Scientist: How does this 80-residue minibinder sit on its target, a DUF861 domain-containing protein from Gammaproteobacteria?

The target is: MRKAIVAALVFGVTFACSAAEHPVLMRGALLNGEIFADPRAESLDETSASGTVGARDLVVHESDDGCLQTGVYETGRNRYQVDEPYEHDEFMYFLQGGVTLSSGDGTVIEAVAGDGVLVPKGWTGTWDSAGYRKLYVIYDCPD

The starting design is: SPKSLEEIAVETAAIIAELKAAVKAGEPNPQQKARDATAEVERIHDQYEADHGASELGKQLREYNEAQLRNVSARIQSLQ

The two are predicted to dock like this:
Amino acid sequence: MRKAIVAALVFGVTFACSAAEHPVLMRGALLNGEIFADPRAESLDETSASGTVGARDLVVHESDDGCLQTGVYETGRNRYQVDEPYEHDEFMYFLQGGVTLSSGDGTVIEAVAGDGVLVPKGWTGTWDSAGYRKLYVIYDCPD
Amino acid sequence: SPKSLEEIAVETAAIIAELKAAVKAGEPNPQQKARDATAEVERIHDQYEADHGASELGKQLREYNEAQLRNVSARIQSLQ
């Protein structure tokens, strides 16, 4: 068991040190949404120009340095203007539903279930979806 | 009066917890809230280092807080 980080030592609060000791399986049979039965799953409200929808997120792995996150995310209908440049690279694989991504240069992509999408750091544009579930990998290492 | 490492650990944890709660609740302007929380945590650490100088525990706390803030910020943009 890894020792608690400084903040946990100072607070007496225990945070799980999540250096994975072995590979972690996201079993395909559970990716229909049953994986959110994991008690680590969180319910969220997502607010956009379309209003507020409920969403579910399961973070499967976070590196200790905060550089890498992976998980499963599900949400309903939303349309979102990404005005702030993406601060990370993100790979997404769509399990159900999809998204239309429109960039300022006029490029439009439409991803559906079975598609992978990479959103590069620095991207701005429009995110428009009728709802989806995705696997995601987020990469944001400090320079 | 200078704050102790324990005091800033409590203060910075509270700021990050408040940000996480706001994001989970779908409060408006989550990216601006994340920028504001990041700036305040950085100010607290900068002030602590000015008061006490560099230390290994202070650096570890700062790195931990930076990782937490990075994770929340990435989730805001990813979880759309």
């Amino acid at each position: 068991m890894r020792k608690a980080i400084v903040a946990a030592l100072v607070f007496g609060v225990t945070f799980a040190c999540s250096a994975a000791e072995h590979p972690v399986l996201m079993r395909g049979a559970l990716l229909n949404g049953e994986i959110f039965a994991d008690p680590r799953a969180e319910s969220l409200d997502e607010t956009s120009a379309s209003g507020t929808v409920g969403a579910r997120d399961l973070v499967v792995h976070e590196s200790d340095d905060g550089c890498l996150q992976t998980g499963v995310y599900e949400t309903g209908r939303n349309r979102y203007q990404v005005d702030e440049p993406y601060e990370h690279d993100e790979f997404m694989y769509f399990l159900q539903g999809g998204v239309t991504l429109s960039s300022g240069d006029g490029t439009v992509i439409e991803a559906v279930a079975g598609d992978g999408v990479l959103v590069p750091k620095g991207w701005t544009g429009t995110w428009d979806s009728a709802g989806y579930r995705k696997l995601y990998v987020i990469y944001d290492c400090p320079d | 009066s200078p704050k102790s490492l324990e005091e800033i650990a409590v203060e910075t944890a509270a700021i990050i917890a408040e940000l996480k709660a706001a994001v989970k609740a779908g409060e408006p302007n989550p990216q601006q809230k994340a920028r504001d929380a990041t700036a305040e945590v950085e100010r607290i650490h900068d002030q602590y280092e000015a008061d006490h100088g560099a230390s290994e525990l202070g650096k570890q706390l700062r790195e931990y807080n930076e990782a937490q803030l990075r994770n929340v910020s990435a989730r805001i943009q990813s979880l759309q």

Colleague: Its third helix and tail lie across the target's strands and neighbouring loops, with further contacts from the other helices and the loop between them. All structures and binding effects here are computed, not measured, and may be mistaken.

Scientist: Take binder Leu57 to Glu, in the third helix. The leucine makes no lasting target contact.

Colleague: Predicted binding is essentially unchanged. Glutamate finds no partner either, and the starting design remains the template, our best so far.

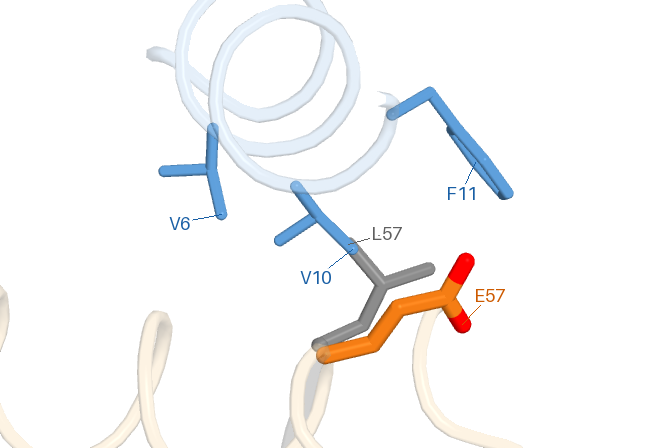
Leu57 to Glu near target Val6, Val10 and Phe11, with the old side chain gray, the new one orange and target residues blue. The close-ups each come from a single predicted structure, whose polar contacts are dashed; the discussion ignores those that don't recur across predictions.

Scientist: And Glu6 to Gln, at a first-helix position also free of steady contact?

Colleague: The predicted effect is neutral, so the template stays. Glutamine only grazes target Val10, apparently too little to matter.

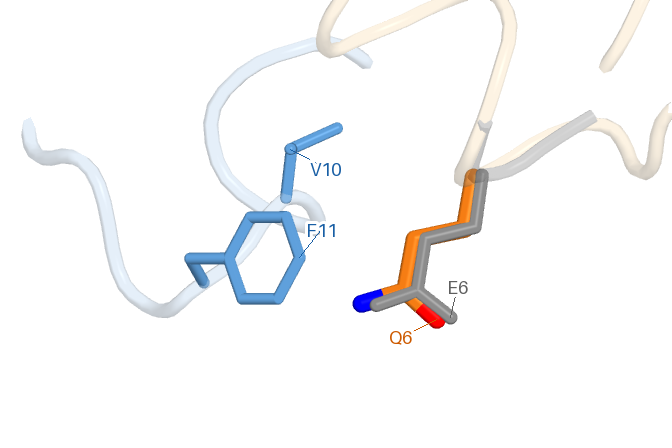
Glu6 to Gln near target Val10 and Phe11.

Scientist: What about Leu57 to Ala with Gln80 to Glu? The binder's terminal Gln80 rests against target Tyr80 and Trp127, with backbone hydrogen bonds to Glu46, Asn78 and Tyr132.

Colleague: The pair is predicted to diminish binding, and the mutant cannot be placed reliably. Acid near target Glu46 may be unfavorable, but neither mutation is isolated.

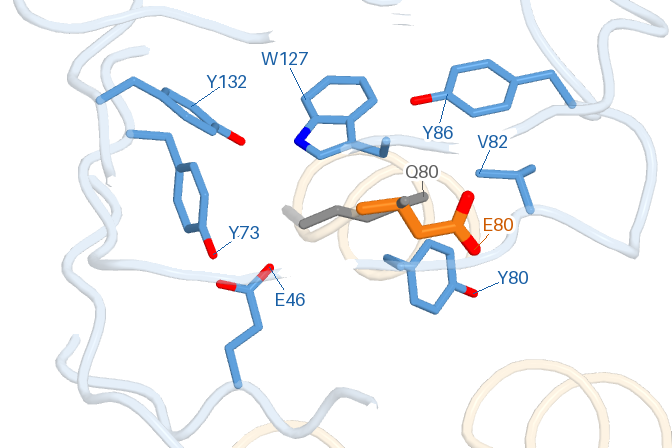
Gln80 to Glu, overlaid on the template's pose, near target Glu46, Tyr80 and Trp127.

Scientist: Binder Ala25 ends the first helix and brushes target Asp45. How does Ala25 to Gly fare?

Colleague: There is no clear predicted change, and it isn't kept. Glycine still brushes Asp45, while binder Gly26 loses its backbone bond to that residue, apparently at little cost.

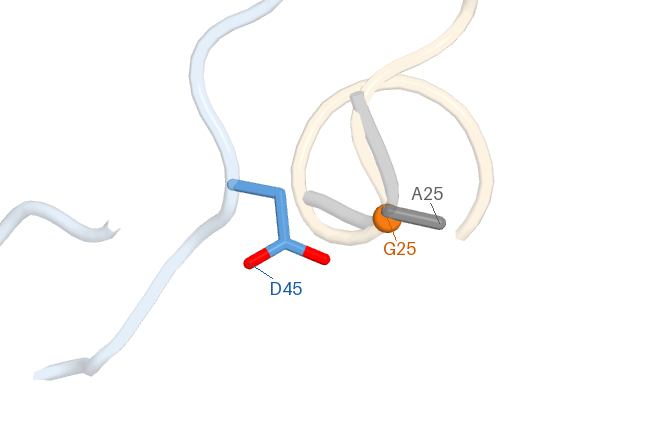
Ala25 to Gly beside target Asp45.

Scientist: Tyr64 to Ile? This third-helix tyrosine has no stable contact with the target.

Colleague: That gives a predicted loss, with an uncertain pose. Contacts don't explain it, though a beta-branched residue might unsettle the helix.

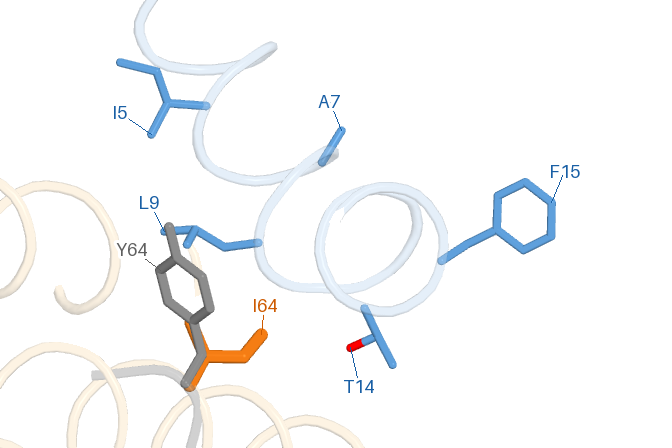
Tyr64 to Ile near target Leu9, Thr14 and Phe15.

Scientist: Further along, Arg70 hydrogen-bonds to the backbone of target Asp65 and leans on Pro142. What does Arg70 to Tyr do?

Colleague: The predicted effect is negative, and no dependable pose emerges. A rigid ring probably cannot reach that loop backbone as flexible arginine does.

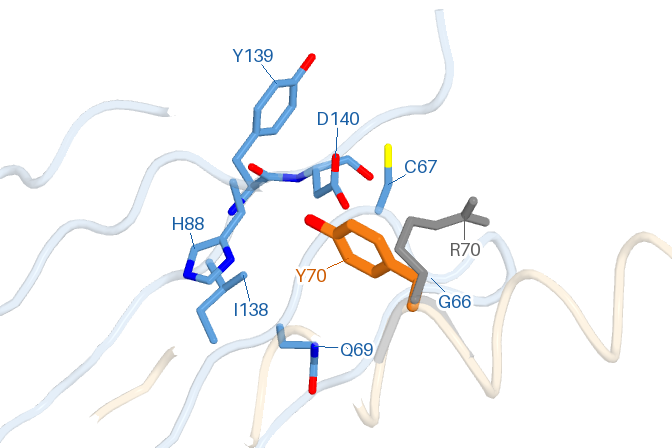
Arg70 to Tyr, overlaid on the template's pose, near target Gly66, Cys67 and Asp140.

Scientist: Consider Gly26 to Ala, in the binder loop whose backbone bonds to target Asp45 and Thr47.

Colleague: It is predicted to diminish binding and leaves the placement unclear. The turn may need a backbone shape that glycine adopts more easily.

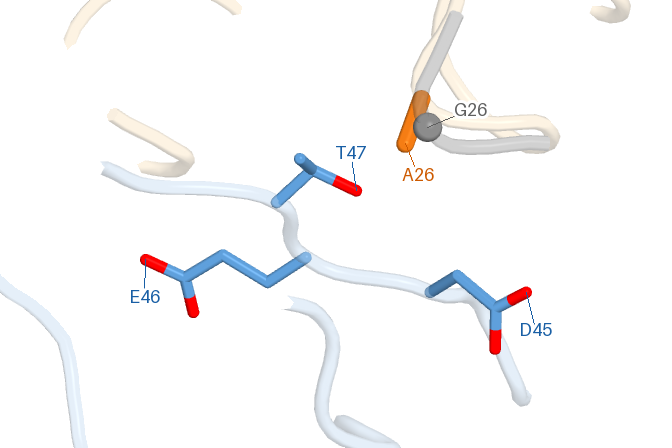
Gly26 to Ala beside target Asp45, Glu46 and Thr47.

Scientist: How about Gln80 to Arg, at the terminus lying against target Tyr80 and Trp127?

Colleague: This is predicted to boost binding and becomes the template. Arginine keeps both ring contacts and the backbone bond to target Tyr132. The pose shifts: binder Ala74 meets target Gln69 and binder Ser78 meets Tyr136, while Gly26 loses its bonds. A long, positive side chain plausibly suits aromatic rings on an acidic surface.

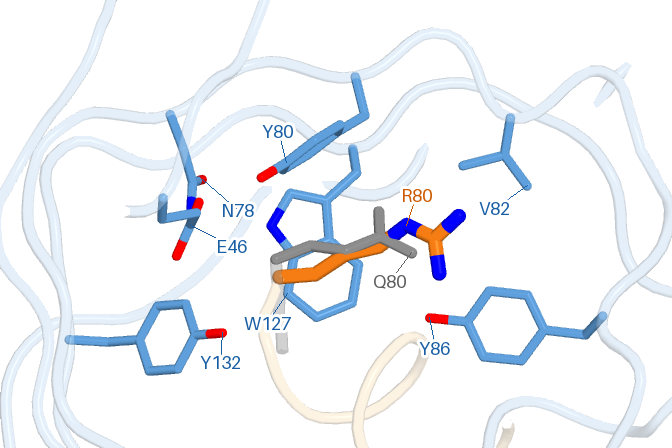
Gln80 to Arg among target Glu46, Tyr80, Trp127 and Tyr132.

Scientist: With Arg80 in place, take Gln60 to Phe plus Ser73 to Asp. Both sit in the third helix, where Gln60 has no steady partner and Ser73 skims target Glu87 and His88.

Colleague: The predicted loss is large, with no trustworthy pose. Aspartate could repel Glu87, but the phenylalanine may contribute too.

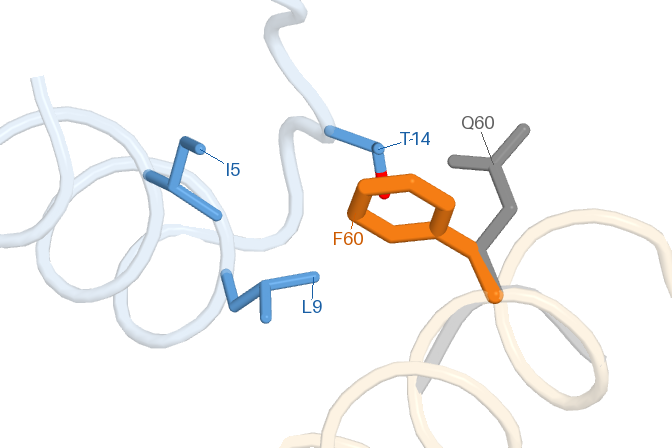
Gln60 to Phe, overlaid on the template's pose, near target Ile5, Leu9 and Thr14.

Scientist: In the same helix, Arg75 forms salt bridges with target Glu42 and Asp57. What of Arg75 to Asn?

Colleague: Its predicted effect is strongly negative, and the binder's position becomes doubtful. Short, neutral asparagine presumably lacks both the reach and the charge for that acidic patch.

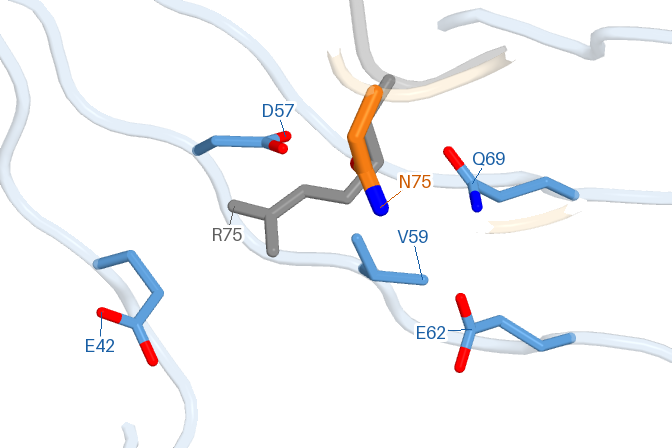
Arg75 to Asn facing target Glu42, Asp57 and Glu62.

Scientist: And Arg35 to Glu, where the second helix makes a salt bridge to target Glu84?

Colleague: Reversing the charge brings a predicted loss and no settled pose. Attraction to Glu84 likely turns into repulsion.

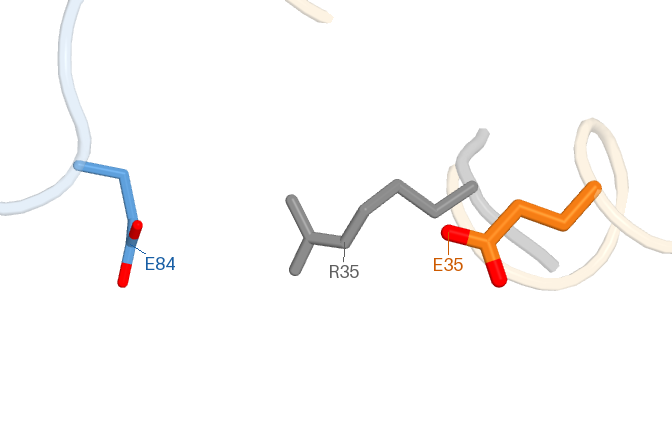
Arg35 to Glu opposite target Glu84.

Scientist: In the tail, Leu79 lies against target Leu44, Asp57 and Tyr73, and its backbone bonds to Tyr73. What happens with Leu79 to Arg?

Colleague: A large predicted gain makes this the new template. Arginine keeps those side-chain contacts and adds salt bridges to target Glu42 and Asp57, while binder Arg75 trades Asp57 for Glu62. Its hydrocarbon stem probably stands in for leucine while its tip pairs with the acids.

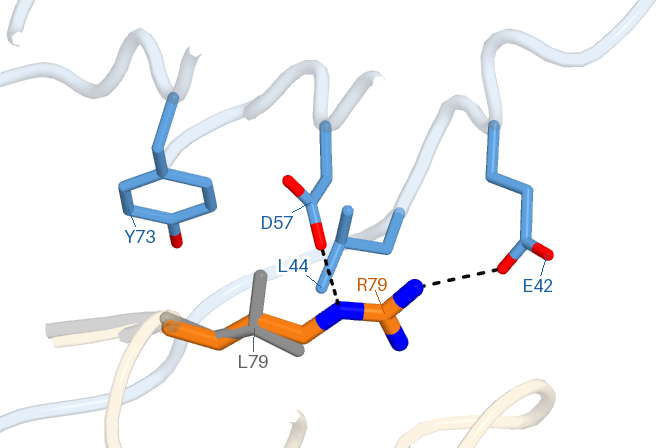
Arg79 replacing Leu79 among target Glu42, Leu44, Asp57 and Tyr73.

Scientist: Now Ala74 to Phe, on the design carrying Arg79 and Arg80. This third-helix alanine touches target Gln69 and Ile138, with a backbone bond to His88.

Colleague: Predicted binding holds level, so the template keeps alanine. The ring spreads over target Cys67, Leu68, Gln69, His88, Ile138 and Asp140, but binder Asn71 loses its bond to the backbone of target Ser63, perhaps offsetting the added contact.

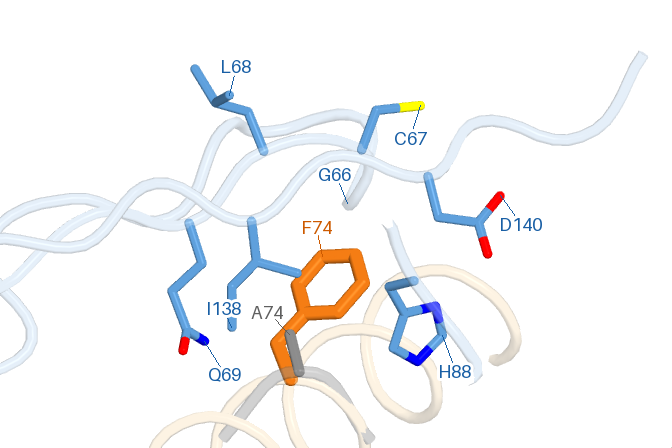
Ala74 to Phe near target Cys67, Gln69, His88 and Ile138.

Scientist: What about Ala74 to Tyr at that site, together with Lys24 to Glu? The first-helix lysine just reaches target Glu42.

Colleague: Together they are predicted to diminish binding sharply. The pose shifts, tyrosine hydrogen-bonds to the backbone of target Gly66, and binder Glu24 sits near the like-charged Glu42. Repulsion is a plausible cause, since phenylalanine is tolerated at 74, but tyrosine's hydroxyl could also be responsible.

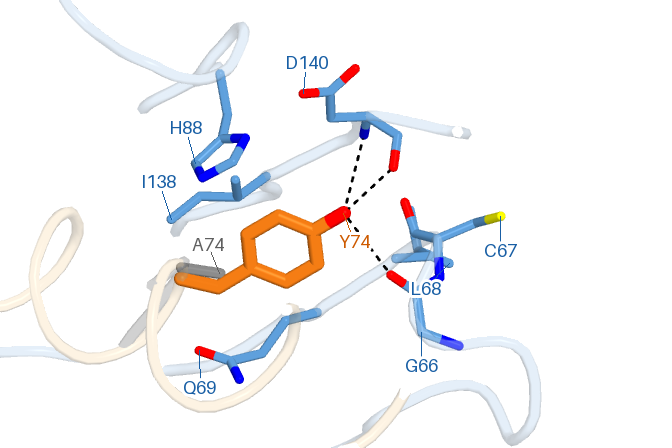
Ala74 to Tyr near target Gly66, Gln69, His88 and Ile138.

Scientist: Arg80 to Trp? In the template, the arginine contacts target Tyr80, Val82 and Trp127 and hydrogen-bonds to Tyr86.

Colleague: The predicted effect is negative. Tryptophan nestles among the same residues but drops the Tyr86 hydrogen bond, and binder Arg79 loses its salt bridge to target Asp57. Bulk apparently cannot replace arginine's charge and polar tip.

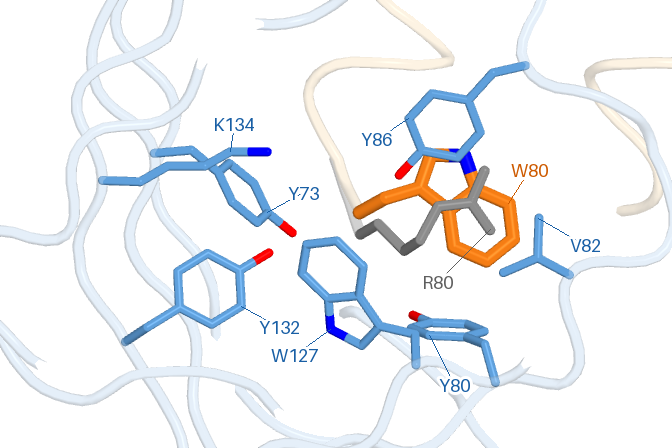
Arg80 to Trp among target Tyr80, Val82, Tyr86 and Trp127.

Scientist: Take Asn71 to Leu combined with Ala74 to Phe. Binder Asn71 touches target Glu62 and bonds to Ser63 and Gln69, while Ala74 meets Gln69, His88 and Ile138.

Colleague: The pair yields a predicted gain and is carried forward. Leucine lies against target Glu62 and Gly66 and keeps the backbone bond to Gln69, and phenylalanine covers the same patch as before. With the ring present, asparagine loses its Ser63 bond anyway, so a nonpolar neighbour may fit better. Without a Leu71-only mutant, we can't tell whether it needs the ring.

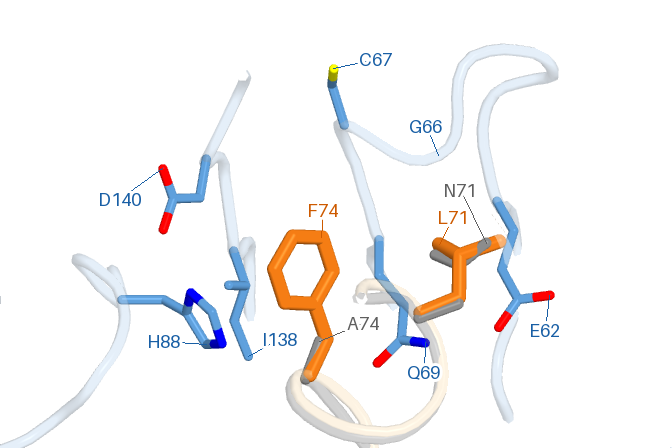
Asn71 to Leu and Ala74 to Phe near target Glu62, Gly66, Gln69, His88 and Ile138.

Scientist: Which design is best overall?

Colleague: The one with Leu71, Phe74, Arg79 and Arg80. It shows a large predicted gain over the start, with a confidently modelled interface.

Its sequence is: SPKSLEEIAVETAAIIAELKAAVKAGEPNPQQKARDATAEVERIHDQYEADHGASELGKQLREYNEAQLRLVSFRIQSRR

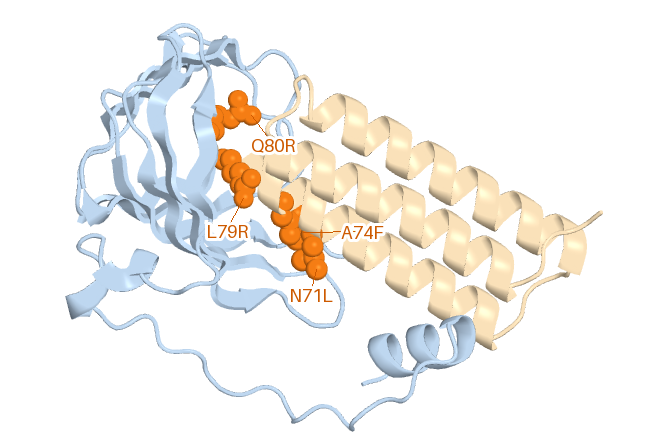
The final complex, with the target pale blue, the binder pale orange and side chains that differ from the start as orange spheres.

Scientist: So what does this target want from a binder?

Colleague: The predictions favor long, positive side chains facing its acids: binder Arg75 and Arg79 at target Glu42, Asp57 and Glu62, and binder Arg35 at Glu84 and Glu87. They also favor binder Arg80 against target Tyr80 and Trp127, and binder Arg70 at the backbone of Asp65 and Gly66. The binder's nonpolar Leu71 and Phe74 work as a pair around target Gln69, while binder Gln77 and Ser78 hold target His88, Glu90 and Lys134 through hydrogen bonds.

The predictions argue for retaining binder Gly26 and Tyr64, and against shortening Arg75 or putting aromatic rings at 70 or 80. They disfavor acid at binder position 35, and possibly at 24, 73 and 80, although those are seen only in double mutants.